Side-chain substitutions in a minibinder against a transglycosylase SLT domain protein

The surface covered by the binder was mostly helical, with leucines and other nonpolar side chains lying among lysines, arginines and acidic residues. It belonged to a transglycosylase SLT domain-containing protein from a Candidatus Pacearchaeota archaeon.

Target sequence: MESEKRSLYEKFDDGVMSVVNKGVRVWNWTTGRTKADLANTLVYTGGAAVPAGCFIRGWPVAGSILAAIYLPGSIFSSKANKKYEELEVTAMEKGLMDQRVENRKEDSRKLGNQIGAIGIIQIYPNVVPTLEKTIGDYTCFSGMEAIALSYYVMRADYLPPRKNVLSRAKDKLVELLNQAEQVPQPAMVPVNYVGK

Starting binder sequence: MSKEEKEKLFLEAFKQAEDEVSKAYSRYVEKTEAVLNSFGVSEEEKKRRFKEFFEAQFEYFKAVDNAYDIVQAFKASQ

Predicted complex (target, then binder):
């Protein structure tokens, strides 16, 4: 029923969310951190990149104005993302995930799409390109797309914190070294050794 | 109050707080769309739309903070 009556827009959104969920899973497996931590990394990085791109582009007044908006905005958004994540987890634990929560997630997607569209417009070609202008435009674009992506990341499935991959690899190495030291029995190897 | 009565009060307060978060977020999105669709509108209307956008954003952050505080108060009571 859903797939038969859904717009092309919703099918695209499902595809994006499939990739985003996989990305959040990789993030959690590698870093041990939650989706809100990823979203906040994107918000901080994007919030800095937008004004930085303006300065590189040669627009210092616009860059200053956008820095005054995006840097404080990144701080407030990052706090809101962490609090929102805890609200979502609480709602799931208490069986209160309903249409209201799903509507809010859909509205976050709309914001992400709109921010992404602004980023695409910012890369629109200039007739007098220079290296600074080209790098500046891509920096602004990447910043806007990172912010847009953060709204998609907050829609992903929640994965709780875990040990990062380096910590798990270290633990495994220590375990293997301790087992090797404590097991002075080459006899198991000779049993499996073909008379050599 | 019994543990069951405390949880029932929490669920009622949390449902109301989540509803307010959803309403505030929907208004925040609506005002964002209004700002982005400001081609051809007057300068006075553009200023009004930006003002309403910032107000909606602030109300969203307040709604999230309120819901969060309700959750933290319940956890502390356990």
């Amino acid at each position: 029923m859903e797939s038969e009556k859904r717009s092309l827009y919703e099918k695209f959104d499902d595809g994006v969310m499939s990739v985003v969920n996989k990305g959040v899973r990789v993030w959690n497996w590698t870093t041990g951190r939650t989706k809100a931590d990823l979203a906040n990394t994107l918000v901080y990085t994007g919030g800095a990149a937008v004004p930085a791109g303006c300065f590189i582009r040669g627009w210092p007044v616009a860059g200053s104005i956008l820095a005054a908006i995006y840097l404080p905005g990144s701080i407030f958004s990052s706090k809101a993302n962490k609090k929102y994540e805890e609200l979502e987890v609480t709602a799931m634990e208490k069986g209160l995930m309903d249409q209201r929560v799903e509507n809010r997630k859909e509205d976050s997607r709309k914001l992400g799409n709109q921010i992404g569209a602004i980023g695409i417009i910012q890369i629109y070609p200039n007739v007098v390109p220079t290296l600074e202008k080209t790098i500046g435009d891509y920096t602004c674009f990447s910043g806007m797309e990172a912010i847009a992506l953060s709204y998609y990341v907050m829609r992903a499935d929640y994965l709780p914190p875990r040990k990062n991959v380096l910590s798990r690899a270290k633990d495994k190495l220590v375990e293997l070294l301790n087992q090797a030291e404590q097991v002075p029995q080459p006899a198991m190897v000779p049993v499996n050794y073909v008379g050599k | 109050m019994s543990k069951e009565e405390k949880e029932k009060l929490f669920l009622e307060a949390f449902k109301q707080a989540e509803d307010e978060v959803s309403k505030a977020y929907s208004r925040y999105v609506e005002k964002t769309e209004a700002v982005l669709n400001s081609f051809g509108v007057s300068e006075e209307e553009k200023k009004r739309r930006f003002k309403e956008f910032f107000e909606a954003q602030f109300e969203y952050f307040k709604a999230v903070d309120n819901a969060y505080d309700i959750v933290q108060a319940f956890k502390a009571s356990q």

The 78-residue binder laid two helices across this surface. The first ran from target Lys94 and Leu96, past Arg104 and Leu111, to Ile118, while the second covered the target from Phe76 to Thr90. All structures and binding effects described here were predicted by computation, not measured. Each variant was made from the best design so far, called the reference, and compared with it.

1. Y68I replaced a tyrosine in the binder's second helix that lay against target Lys83 and Glu86. The result was a large predicted loss, and the binder could no longer be placed reliably on the target. A short, branched isoleucine probably could not cover the stems of those charged side chains as the broad ring had.

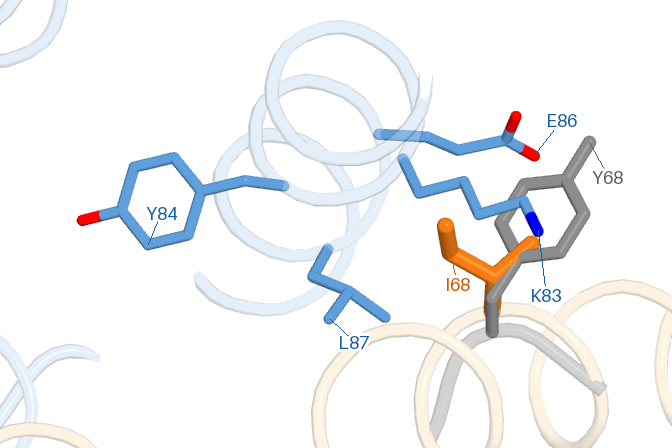
Y68I overlaid on the reference pose near target Lys83 and Glu86, with the old side chain gray, the new one orange and target residues blue. Dashes in these pictures mark polar contacts in a single prediction; the text follows the consensus of the predictions, so the two can differ.

2. A67K put a long, charged side chain where binder Ala67 had touched target Leu87. Predicted affinity was much lower, and no dependable binding arrangement emerged. The likely difficulty was fitting lysine into a space suited to a methyl group, perhaps with an added cost for burying its charge.

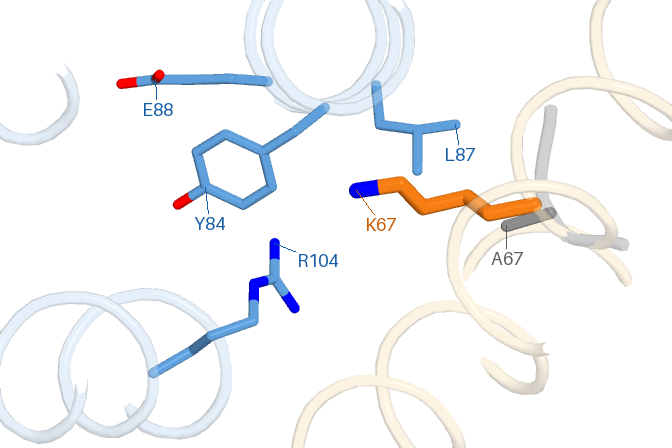
A67K overlaid on the reference pose among target Tyr84, Leu87, Glu88 and Arg104.

3. In the binder's first helix, F10L changed a phenylalanine that rested on target Thr90 and Lys94. A large predicted loss followed, leaving the binder's position uncertain. Leucine is also hydrophobic, so the reach or flat face of the ring seemed to matter.

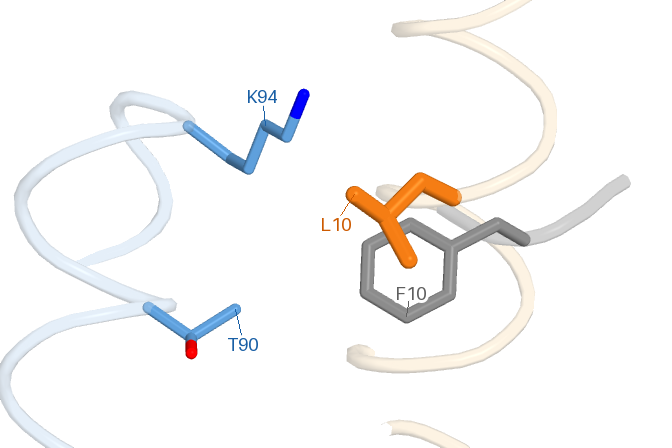
F10L on the reference pose beside target Thr90 and Lys94.

4. L36I exchanged the binder leucine that met target Gln114 and Ile118 for its isomer. Predicted affinity was lower. Ile36 reached the same partners, but binder Tyr28 lost contact with target Leu111. Branching closer to the backbone may have shifted how the helix sat, with effects two turns away.

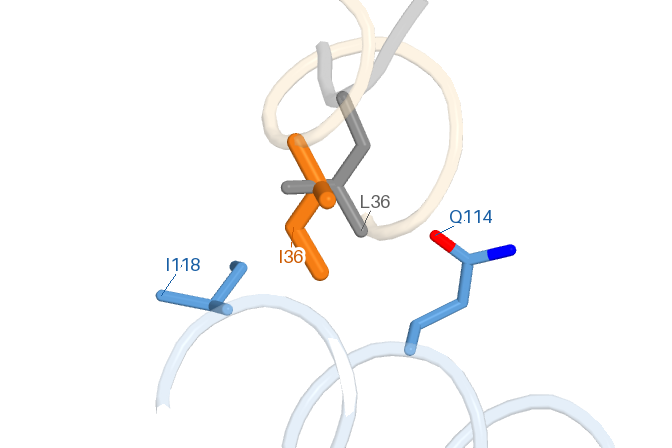
L36I beside target Gln114 and Ile118.

5. D65W/K75R altered two salt-bridging binder residues: Asp65 had paired with target Lys83, and Lys75 with target Glu86. Together they produced a large predicted loss, with no trustworthy model of the complex. Arginine kept a positive charge whereas tryptophan replaced an acid with bulk, making D65W the likelier cause, although neither was tested alone.

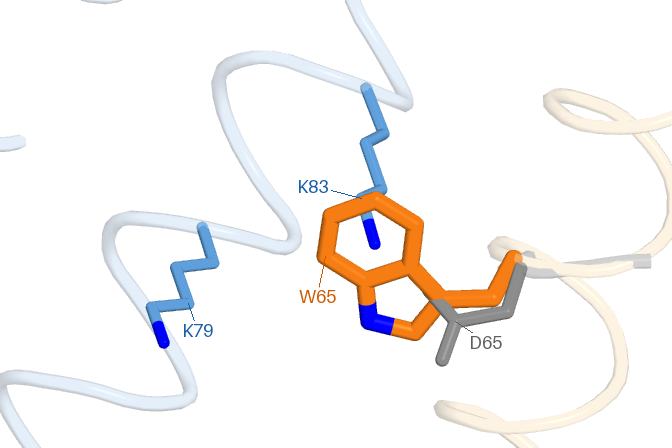
D65W on the reference pose near target Lys79 and Lys83.

6. V64W enlarged a binder valine that sat against target Lys83. Predicted affinity fell sharply, and the new contacts could not be established. The indole ring was probably too large for the space between the binder and target helices.

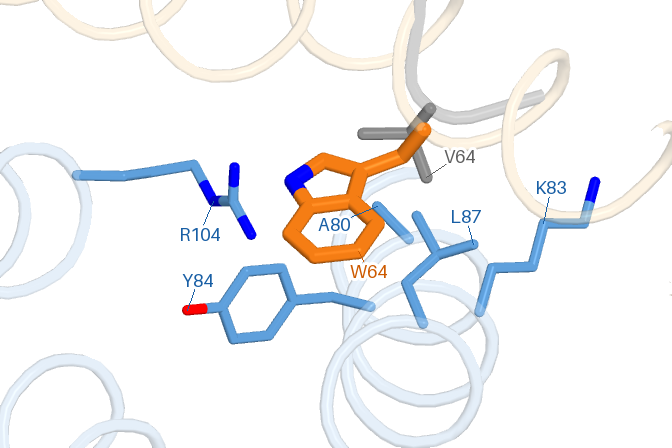
V64W on the reference pose among target Ala80, Lys83, Tyr84 and Leu87.

7. F10K substituted lysine for the binder ring that covered target Thr90 and Lys94. The predicted loss was large, and the binder found no well-defined position. Repulsion from target Lys94 may have contributed, but the similar result with neutral leucine pointed to removal of the ring as the shared cause.

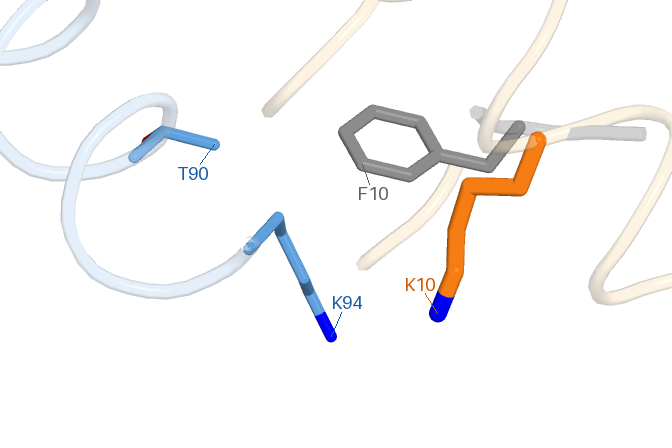
F10K on the reference pose beside target Thr90 and Lys94.

8. S26R/K75N replaced binder Ser26, which hydrogen-bonded to target Asp107, and binder Lys75, the partner of target Glu86. Predicted affinity was far lower, and the geometry of the complex was unresolved. Arginine might have been too long for serine's place, while asparagine could not form a salt bridge; either could have been responsible.

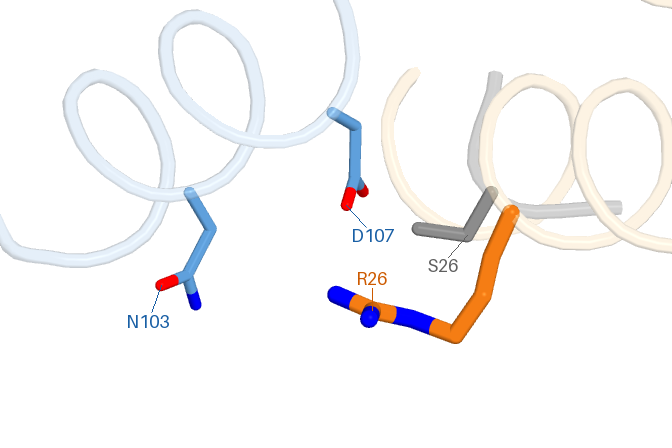
S26R near target Asn103 and Asp107.

9. V29M/L36T changed binder Val29, nestled among target Asp107, Lys110 and Leu111, along with binder Leu36, which lay on target Gln114 and Ile118. The pair gave a predicted loss. Met29 retained only Lys110, and Thr36 merely grazed Gln114. Binder Glu18 and Val21 also parted from target Arg104, and binder Tyr25 lost its hydrogen bond to target Ser108. A poorer local fit apparently disturbed much of the helix, though the share of each substitution was unknown.

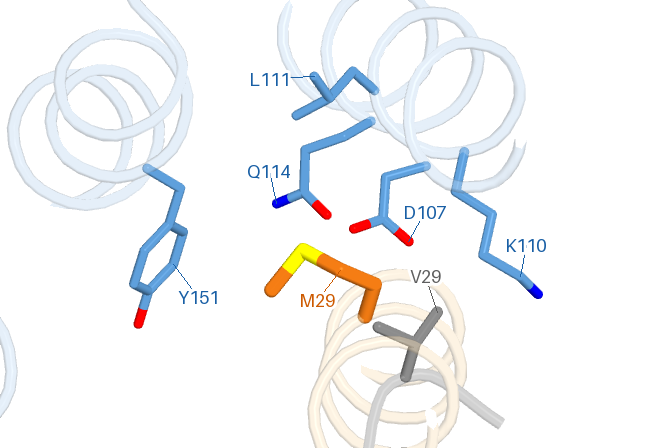
V29M among target Asp107, Lys110, Leu111 and Gln114.

10. F74T removed a binder ring that only brushed target Lys94. Predicted affinity went down. Thr74 had no lasting contact with the target, while binder Phe54 gained one with target Ile69. These contacts did not explain the loss.

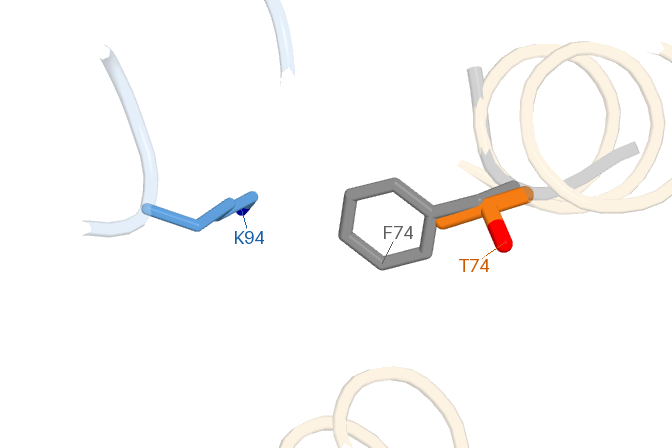
F74T near target Lys94.

11. K15N/Y68N placed asparagine at binder Lys15, which leaned on target Leu96, and at binder Tyr68, beside target Lys83 and Glu86. The outcome was a large predicted loss without a reliable bound structure. This agreed with the apparent need for a ring at position 68, but K15N could also have contributed.

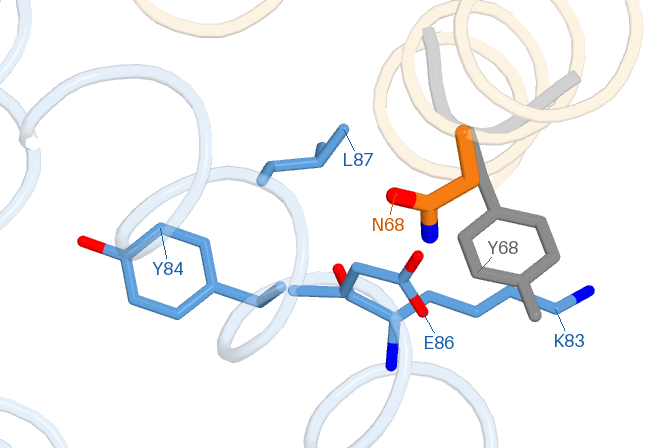
Y68N on the reference pose near target Lys83, Tyr84, Glu86 and Leu87.

12. S22D/V29R introduced charges at binder Ser22, hydrogen-bonded to target Arg104, and binder Val29, in contact with target Asp107, Lys110 and Leu111. Predicted affinity was lower than for the reference. Asp22 lay against target Arg100, and Arg29 formed a salt bridge with Asp107 while still touching Leu111. However, binder Tyr25 and Tyr28 came away from Leu111, and binder Phe14 from target Leu87. The new ion pair seemingly did not repay the lost aromatic packing.

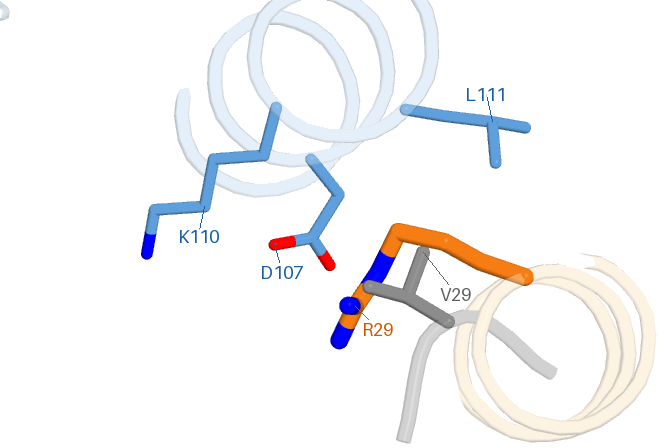
V29R beside target Asp107, Lys110 and Leu111.

13. V29N changed only the binder valine next to target Asp107, Lys110 and Leu111. It caused a large predicted loss. Asn29 made no persistent target contact, binder Ser26 lost its hydrogen bond to Asp107, and binder Val21 left target Arg104. Position 29 probably needed nonpolar surface, which the stems of methionine and arginine could partly supply and a short amide could not.

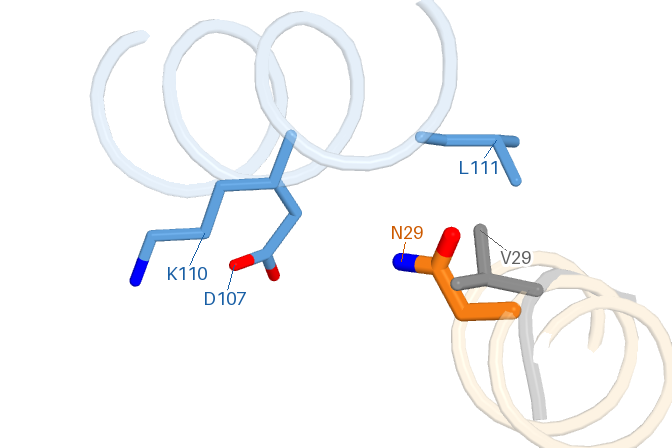
V29N beside target Asp107, Lys110 and Leu111.

14. K15R/A67V enlarged binder Lys15 and Ala67, which touched target Leu96 and Leu87, respectively. Predicted affinity dropped steeply, and the model did not settle on a clear binding mode. Crowding at position 67 would fit the earlier lysine result, although an effect of K15R could not be excluded.

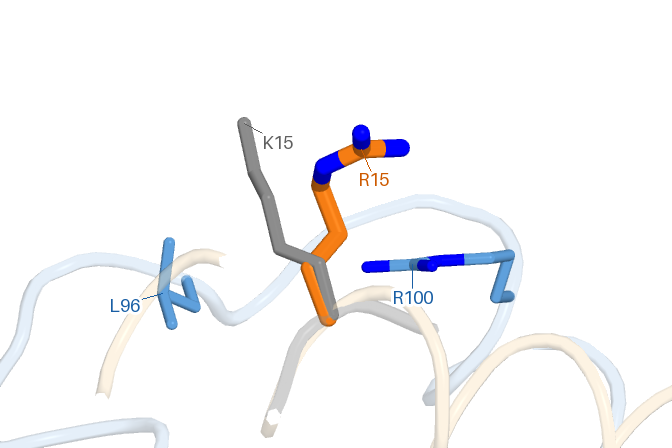
K15R on the reference pose near target Leu96 and Arg100.

15. A67I set a larger hydrophobic side chain in place of the binder alanine facing target Leu87. The predicted loss was large, with the binder's placement again in doubt. Since lysine, valine and isoleucine had all accompanied large losses here, size was a better common explanation than charge.

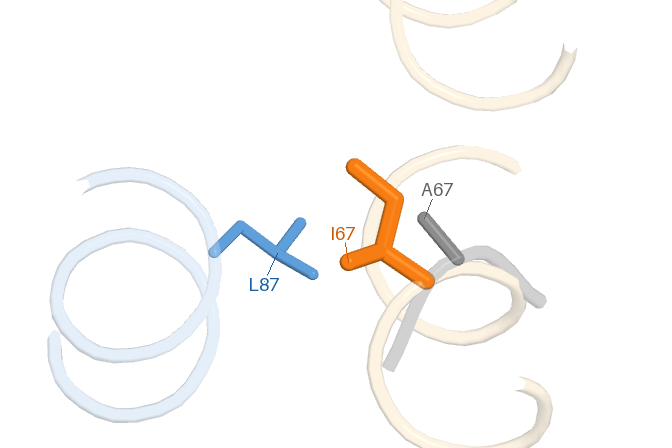
A67I on the reference pose beside target Leu87.

16. F39Y/F74E changed binder Phe39, a loop residue without a regular target partner, and binder Phe74, at the fringe of target Lys94. This variant gave a predicted gain and became the reference, so both substitutions were carried forward. Neither Tyr39 nor Glu74 held a consistent target contact, leaving the gain unexplained by the interface. Glutamate might have offered a distant attraction to Lys94 that threonine had lacked, or suited the helix better, but its effect was not separated from that of Tyr39.

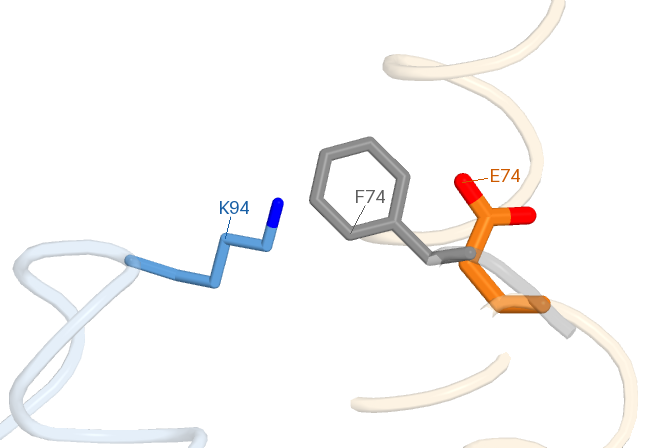
F74E near target Lys94.

17. E18M, made on the new reference, replaced a binder glutamate that formed a salt bridge with target Arg104. Predicted affinity was much higher, and the substitution was kept. Met18 rested against target Leu87, which binder Phe14 and Ala67 also contacted. A flexible, nonpolar side chain probably completed this hydrophobic cluster, whereas glutamate may have paid more to shed its water than the salt bridge returned.

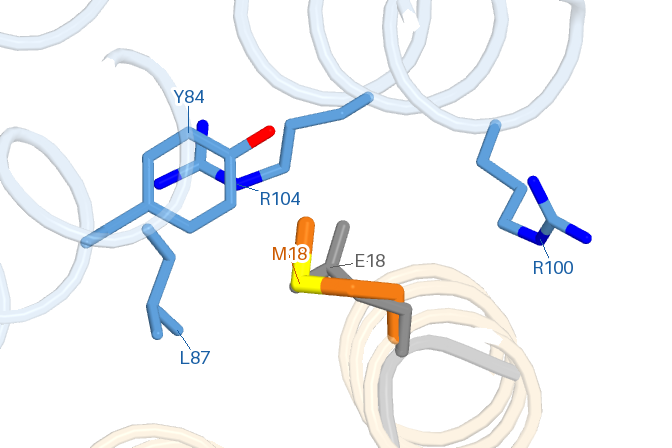
E18M among target Tyr84, Leu87, Arg100 and Arg104.

The best design overall was E18M/F39Y/F74E, with a large predicted gain over the start and a confidently modelled interface.

Final binder sequence: MSKEEKEKLFLEAFKQAMDEVSKAYSRYVEKTEAVLNSYGVSEEEKKRRFKEFFEAQFEYFKAVDNAYDIVQAEKASQ

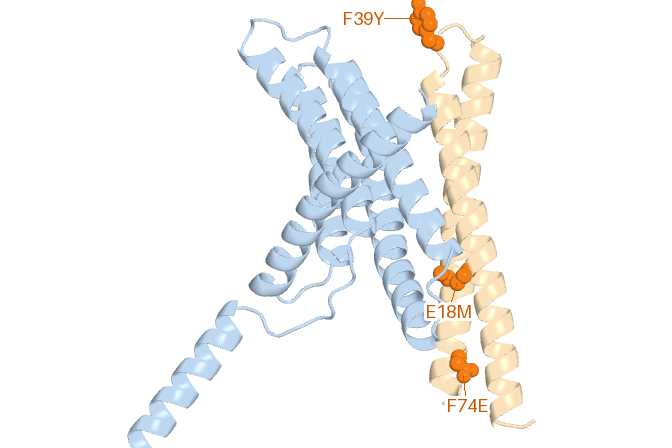
The whole final complex, with the target pale blue, the binder pale orange and the side chains of E18M/F39Y/F74E as orange spheres.

Several contacts differed from the start without being traceable to one substitution. Target Arg104 now hydrogen-bonded to binder Tyr60, and target Arg100 paired with binder Asp19. Binder Val21 met target Tyr84, binder Phe54 met target Ile69, and binder Tyr28 hydrogen-bonded to target Tyr151. The salt bridge from binder Lys75 was no longer evident.

Against this target, the predictions favored close nonpolar packing around target Leu87, supplied by methionine at binder position 18 and a small alanine at 67, alongside the untested Phe14. They favored aromatic rings at binder positions 10 and 68, against target Lys94 and Lys83, with compact valines at 29 and 64 and leucine over isoleucine at 36. Keeping binder Ser26 and Asp65 as polar partners for target Asp107 and Lys83 was supported only by paired substitutions, as was the choice of Tyr39 with Glu74. The predictions disfavored added bulk at binder positions 64 and 67, removal of the rings at 10 and 68, a short polar residue at 29, and changes that drew binder Tyr25 or Tyr28 away from target Leu111.